# Substitutions in a minibinder against ArsD

The starting design is an 83-residue minibinder modelled against ArsD, the arsenite efflux transporter metallochaperone from Sulfobacillus. All structures and binding outcomes here are computed predictions, not assay results.

Target sequence: MRVEIFDPELCCTSGVCGSAPDPTLIRVEEMLEQLKAEGATVARYQMSRQATAFTENPTVYRTLLESGTAALPITAIDGVVQFVGRYPTYAELHGTRASSGREA

Starting binder: GEKFKAALFFPKENKVLLIRKDGTAITLSVREVIKKYKRLSLQSDNGIVTIPADENFAENMREFFEREVGKGGKAKQVQAEPN

Here is the predicted structure of the unmutated complex.
């Protein structure tokens, strides 16, 4: 599974930046580390630092044009945009595919 | 003028993202664009469109991006002519 996250402009993705932790970013970082430990490929793109990535996925670019920065964060799974305006949960990325079958 | 690889326009925020060759970007409000540049020249599928950095800039940018990029096109090869 390949997970690509298109972040809004952030100080850092860890959620521990400046004087106040961001509990949402901390939870997301923990989720992504768990997914990587399970064999997922994870990439994160910051708008100011990896801006080219935001133009290369046509659905990401169209979503930003139509909705602006309120569309961020955007998450694509295997190149397909699945989440707009929020980060996914671990269950949405992993447990949903295992709910009806035995895959491992 | 300055050359950029691509541009994005955020009409709800009146902001322009100018993407450099190395993939980094600068974000400018419309007001900052008008102060810094005379015009932007944007490549579209139908050639180069030049948008003056004047009081009509935001409206002209919105119309350009809704028309050209909303149909699957991109604003590539952007030249920004400084004031």
């Amino acid at each position: 599974m390949r997970v690509e996250i298109f972040d809004p402009e952030l100080c850092c993705t860890s959620g521990v930046c400046g004087s106040a932790p961001d509990p949402t970013l901390i939870r997301v970082e923990e989720m992504l580390e768990q997914l990587k430990a399970e064999g997922a490929t994870v990439a994160r793109y910051q708008m100011s630092r990896q801006a080219t990535a935001f133009t290369e996925n046509p659905t990401v670019y169209r979503t930003l044009l139509e909705s602006g920065t309120a569309a961020l964060p955007i998450t694509a799974i295997d190149g397909v945009v699945q989440f707009v305006g929020r980060y996914p949960t671990y269950a949405e990325l992993h447990g949903t595919r295992a709910s009806s079958g035995r895959e491992a | 003028g300055e050359k950029f690889k691509a541009a994005l326009f955020f009409p709800k925020e009146n902001k322009v993202l100018l993407i450099r060759k190395d993939g980094t970007a600068i974000t400018l409000s419309v007001r900052e664009v008008i102060k810094k540049y005379k015009r932007l020249s944007l490549q579209s599928d139908n050639g180069i469109v030049t948008i003056p950095a004047d009081e009509n800039f935001a409206e002209n940018m919105r119309e350009f991006f809704e028309r050209e990029v909303g149909k699957g096109g991109k604003a590539k090869q952007v030249q920004a002519e400084p004031n």

On the binder's first strand, Lys5 hydrogen-bonds to target Thr52, Leu8 rests against target Thr55 and Tyr61, and Phe10 meets target Met47, Leu64 and Thr69. Glu13, in the following loop, hydrogen-bonds to target Thr69. On the second strand, Leu17 and Ile19 cover target Met47 and Ala51, respectively. On the third, Gly23 and Ala25 make backbone hydrogen bonds with target Ala51 and Ser48. Binder Val69 and Lys74 complete the interface.

Each trial makes two substitutions in the binder and is compared with the best design so far.

## Trial 1

Leu8 to Gln with Phe10 to Tyr lowers predicted affinity. The original side chains lie against a largely nonpolar target surface that includes Met47, Tyr61 and Leu64. The variant cannot be placed reliably, so its contacts are unknown. Burying a new amide or hydroxyl without a partner may be the cost. Neither substitution is kept.

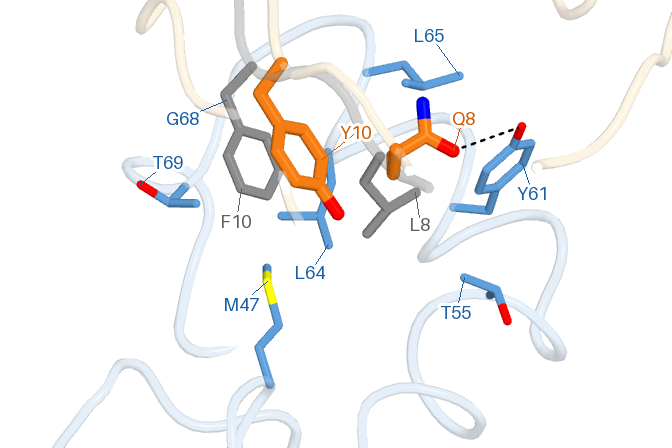
Leu8 to Gln and Phe10 to Tyr near target Met47, Tyr61 and Leu64, with old side chains gray, new ones orange and target residues blue. Here and below, any dashes link polar atoms that lie close in one sampled model; the discussion ignores those that don't recur across predictions.

## Trial 2

Leu17 to Ala and Ala25 to Asp are together disfavored by the calculation, and are dropped. Again no dependable binding position emerges. Alanine probably cannot cover target Met47 as leucine does, while aspartate brings a charge beside the backbone hydrogen bond to target Ser48. Either could be responsible.

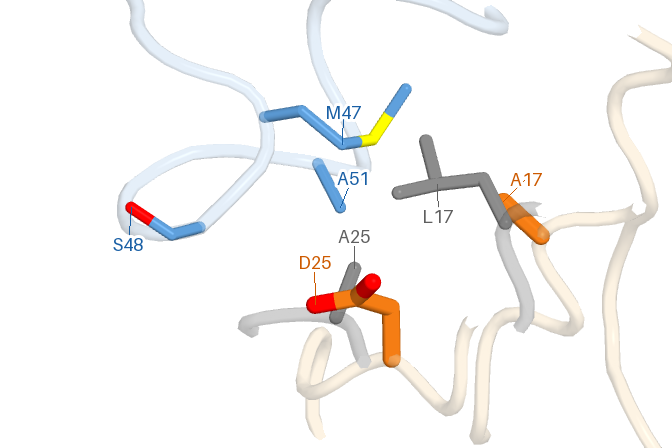
Leu17 to Ala and Ala25 to Asp, with target Met47, Ser48 and Ala51.

## Trial 3

Val69 to Met with Lys74 to Phe leaves predicted affinity about the same. On the binder's second helix, methionine keeps valine's contact with target Leu65 but loses target Tyr61. In the loop beyond, phenylalanine trades lysine's hydrogen bond to the target Thr55 backbone for packing against that residue and Tyr61. These exchanges may cancel, and the starting design stays.

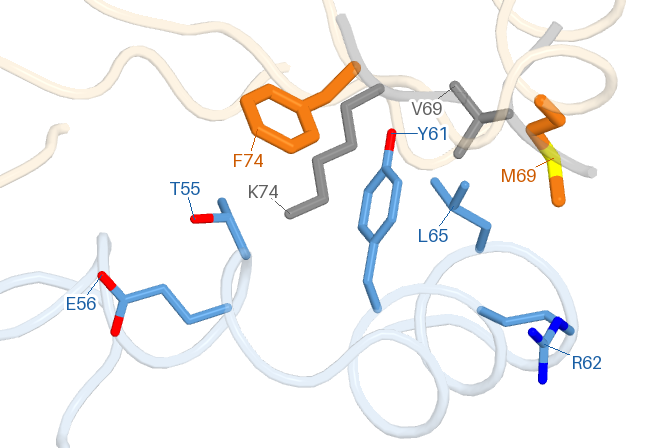
Val69 to Met and Lys74 to Phe, near target Thr55, Tyr61 and Leu65.

## Trial 4

Predicted affinity is higher with Ala25 to Gly and Val69 to Ala. Gly25 keeps the backbone hydrogen bond to target Ser48 and adds one to target Met47, perhaps because removing the methyl group lets the chains approach more closely. Ala69 retains target Leu65 but gives up Tyr61. The new bond is a plausible explanation, though not tested alone. Both substitutions are carried forward.

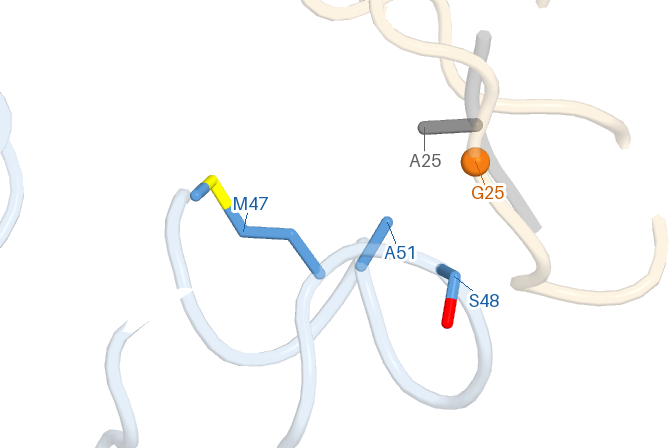
Ala25 to Gly beside target Met47, Ser48 and Ala51.

## Trial 5

Lys5 to Gln with Ile19 to Phe is predicted to be very harmful. Glutamine loses lysine's hydrogen bond to target Thr52 and only grazes that residue. Phenylalanine keeps isoleucine's contacts with target Ala51 and Thr52 and reaches Thr55 too. Wider contact need not mean better fit: the ring may crowd this helix, or the lost bond may dominate. The pair is discarded.

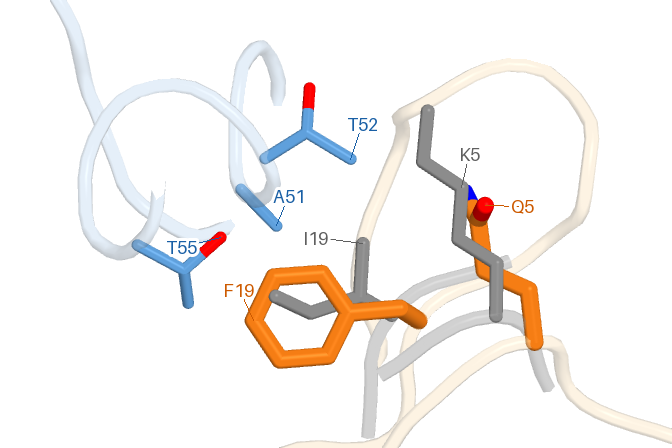
Lys5 to Gln and Ile19 to Phe, facing target Ala51, Thr52 and Thr55.

## Trial 6

The calculation favors Ile19 to Val with Glu63 to Arg. Valine, one carbon smaller, stays against target Ala51 but no longer against Thr52, and binder Pro11 gains contact with target Leu65. Position 63, on the second helix, has no lasting target contact before or after. A subtle reseating or the charge reversal could matter; the contacts do not settle it. This becomes the best design so far.

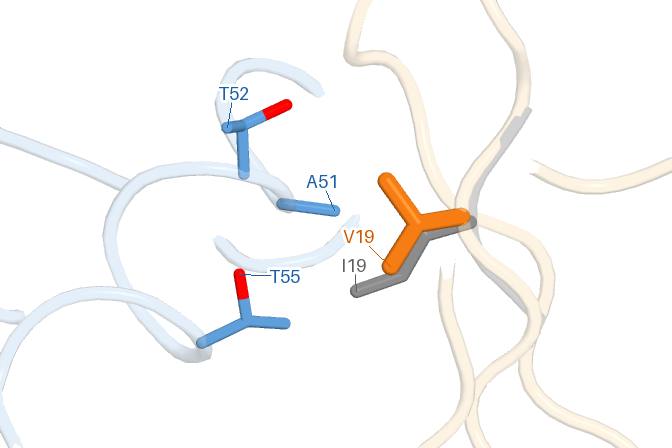
Ile19 to Val beside target Ala51, Thr52 and Thr55.

## Trial 7

Phe10 to Leu with Thr24 to Gly is predicted to be harmless but brings no gain. Leucine keeps target Met47 and loses Leu64, while third-strand position 24 only skims the target with either residue. Binder Lys12 picks up target Gly68, and binder Leu8 loses target Phe54 and Thr55. An aromatic ring at position 10 appears dispensable, but the pair is not kept.

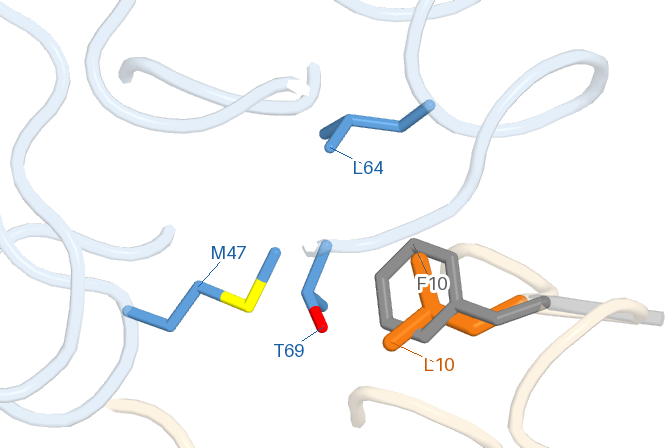
Phe10 to Leu among target Met47, Leu64 and Thr69.

## Trial 8

Phe10 to Met and Gly70 to Lys together raise predicted affinity, and both are retained. Methionine keeps phenylalanine's contacts with target Met47 and Leu64 and adds Gly68 and Thr69, suggesting that a flexible nonpolar chain follows this surface well. Position 70 makes no persistent target contact as either residue, though lysine generally suits a helix better than glycine. Binder Leu8 exchanges target Phe54 for Leu64, and binder Lys74 exchanges packing against target Thr55 for a salt bridge with target Glu56. The credit cannot be divided.

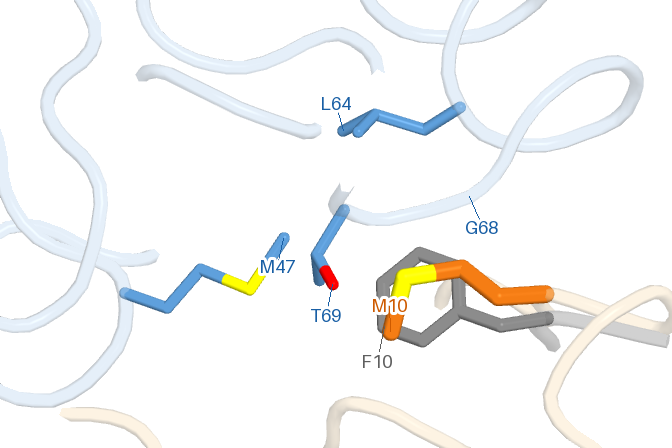
Phe10 to Met among target Met47, Leu64, Gly68 and Thr69.

## Trial 9

Predicted affinity is essentially unchanged by Lys12 to Ala with Ala69 to Val, so neither is adopted. Shortening loop residue 12 loosens its contact with target Ser67, while valine sits firmly against target Tyr61, Arg62 and Leu65, which alanine only brushes. Binder Lys74 swaps its salt bridge for a hydrogen bond to the target Thr55 backbone. Tolerance of valine's return hints that Gly25 mattered more in trial 4.

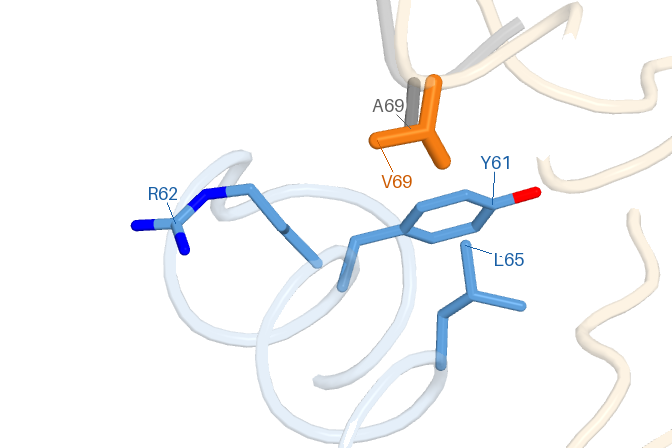
Ala69 to Val against target Tyr61, Arg62 and Leu65.

## Trial 10

Ala7 to Thr with Glu13 to Lys is predicted to be harmful. First-strand position 7 remains at the fringe of the interface. Glutamate hydrogen-bonds to both the backbone and side chain of target Thr69, whereas lysine, which cannot accept such bonds, makes only glancing contact. Binder Lys74 also loses its salt bridge. These polar losses probably explain the result, and the pair is dropped.

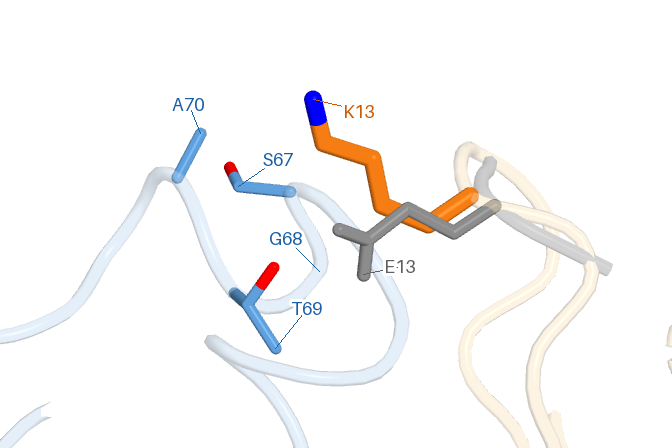
Glu13 to Lys near target Ser67, Gly68, Thr69 and Ala70.

## Trial 11

With Phe9 to Tyr and Gly25 to Thr, predicted affinity is far lower, and both are rejected. First-strand Phe9 only brushes target Leu65, but Gly25 bonds to the backbone of target Met47 and Ser48. The variant's placement is too uncertain to read contacts. Branched threonine may hold the backbones apart, consistent with the aspartate result, although the tyrosine could contribute.

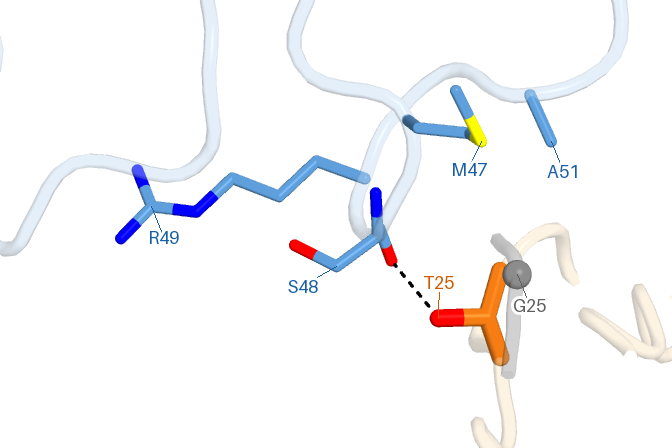
Gly25 to Thr beside target Met47, Ser48, Arg49 and Ala51.

## Trial 12

The calculation disfavors Glu13 to Ser with Val19 to Ser. Ser13 preserves the hydrogen bonds to target Thr69 but loses glutamate's packing against it and Gly68. Val19 lies against target Ala51 and Thr52 in the best design so far; Ser19 hardly reaches the helix, and binder Lys5 loses its hold on Thr52. Serine may be too small and polar to support this patch. Neither substitution stays.

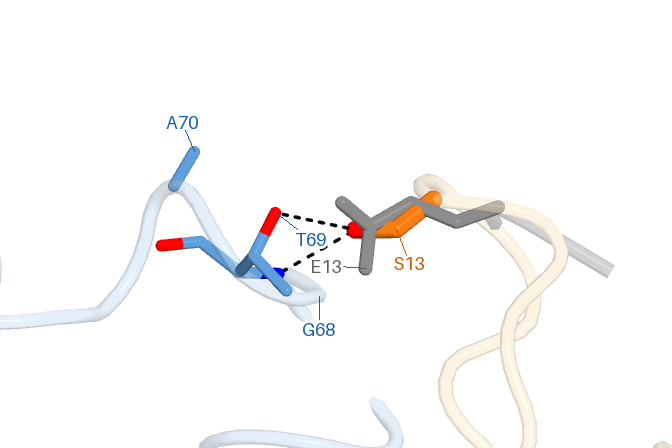
Glu13 to Ser near target Gly68, Thr69 and Ala70.

## Trial 13

Met10 to His with Thr24 to Ser sharply lowers predicted affinity and is discarded. Histidine keeps only target Met47, losing Leu64, Gly68 and Thr69, and binder Val19 slips from target Thr52. Position 24 remains peripheral. Leucine at position 10 also touched only Met47 yet was tolerated, so histidine's polarity is a likelier cause than lost contact alone.

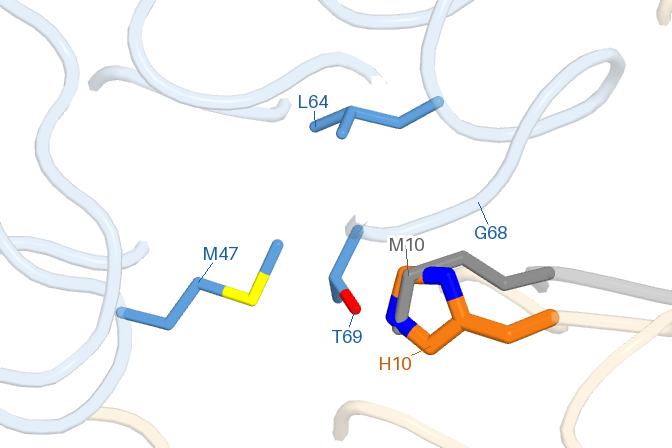
Met10 to His among target Met47, Leu64, Gly68 and Thr69.

## Trial 14

Lys5 to Leu with Leu8 to Trp gives lower predicted affinity. Leu5 loses lysine's hydrogen bond and packing with target Thr52. Tryptophan keeps target Tyr61 and Leu64 and adds Phe54, Thr55 and Val60, but binder Met10 loses everything except target Met47. Despite small gains by binder Lys12 and Lys74, the bulky ring may simply displace its neighbor. The pair is set aside.

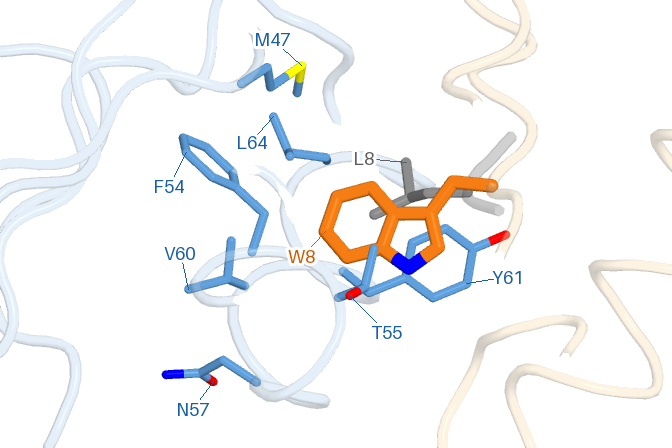
Leu8 to Trp near target Phe54, Thr55, Val60, Tyr61 and Leu64.

## Trial 15

The calculation is indifferent to Glu13 to Asp with Leu17 to Met. The shorter acid preserves glutamate's packing and hydrogen bonds at target Thr69, methionine covers target Met47 and Ala51 as leucine does, and binder Leu8 regains target Phe54. Similar chemistry seems to do the same job, and the best design so far stands.

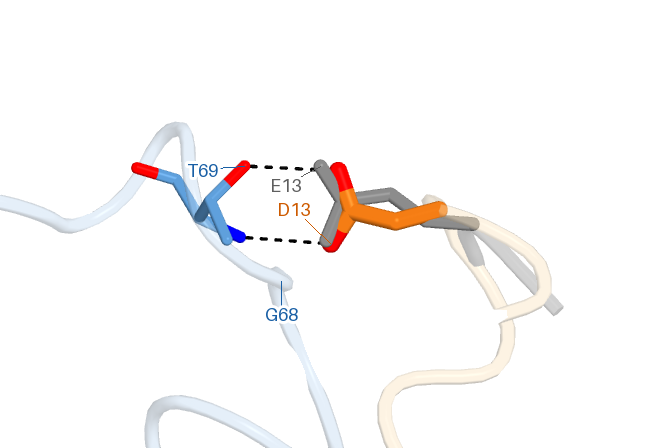
Glu13 to Asp beside target Gly68 and Thr69.

## Trial 16

Ala6 to Ser with Lys74 to Arg makes no appreciable difference to predicted affinity. First-strand residue 6 still rests against target Thr55. Arginine keeps the salt bridge with target Glu56 and adds contact with target Tyr61, while binder Val19 loses target Thr52, perhaps offsetting that gain. Neither substitution is carried forward.

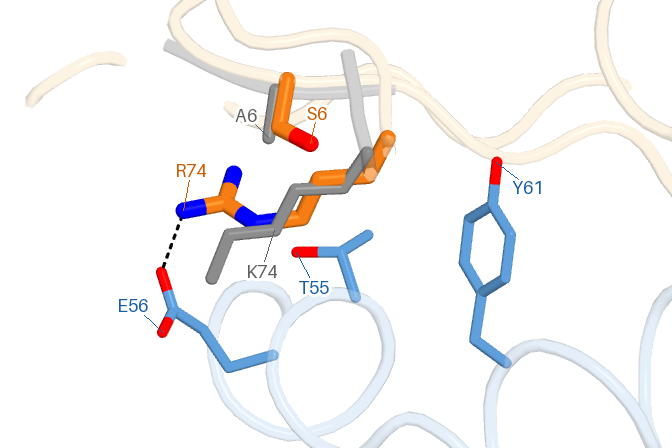
Ala6 to Ser and Lys74 to Arg, near target Thr55, Glu56 and Tyr61.

## What this target wants from a binder

The best design overall comes from trial 8 and carries Met10, Val19, Gly25, Arg63, Ala69 and Lys70. Its predicted affinity is far higher than the starting design's, and its interface is modelled with confidence.

Final binder: GEKFKAALFMPKENKVLLVRKDGTGITLSVREVIKKYKRLSLQSDNGIVTIPADENFAENMRRFFEREAKKGGKAKQVQAEPN

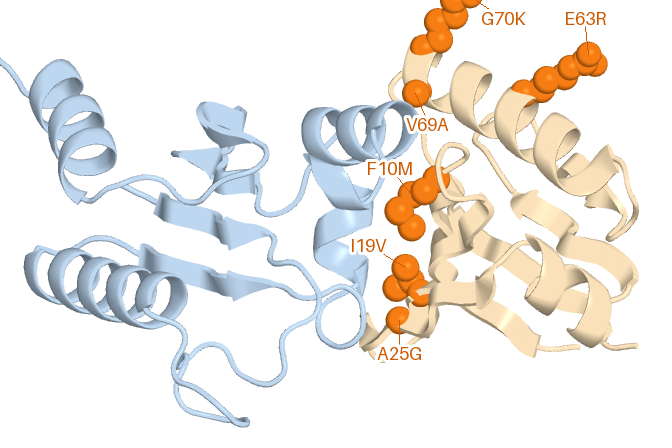
The final complex, with the target pale blue, the binder pale orange and side chains that differ from the start as orange spheres.

Because substitutions came in pairs, individual preferences are inferences. The predictions favor close backbone pairing, with binder Gly23 bonding to target Ala51 and Thr52, and binder Gly25 to target Met47 and Ser48. Around target Met47, Ala51, Tyr61 and Leu64 they favor moderately sized nonpolar binder side chains: leucine at 8, methionine at 10, leucine or methionine at 17, and valine at 19.

Among polar contacts, the predictions favor keeping binder Lys5 for target Thr52 and an acid at binder position 13 for target Thr69. Binder positions 69 and 74 appear more permissive, with either lysine or arginine at 74 reaching target Glu56.

They argue against aspartate or threonine at binder position 25, polar replacements at 8, 10 and 19, lysine at 13, and large rings at 8 or 19, even when those rings touch more of the target.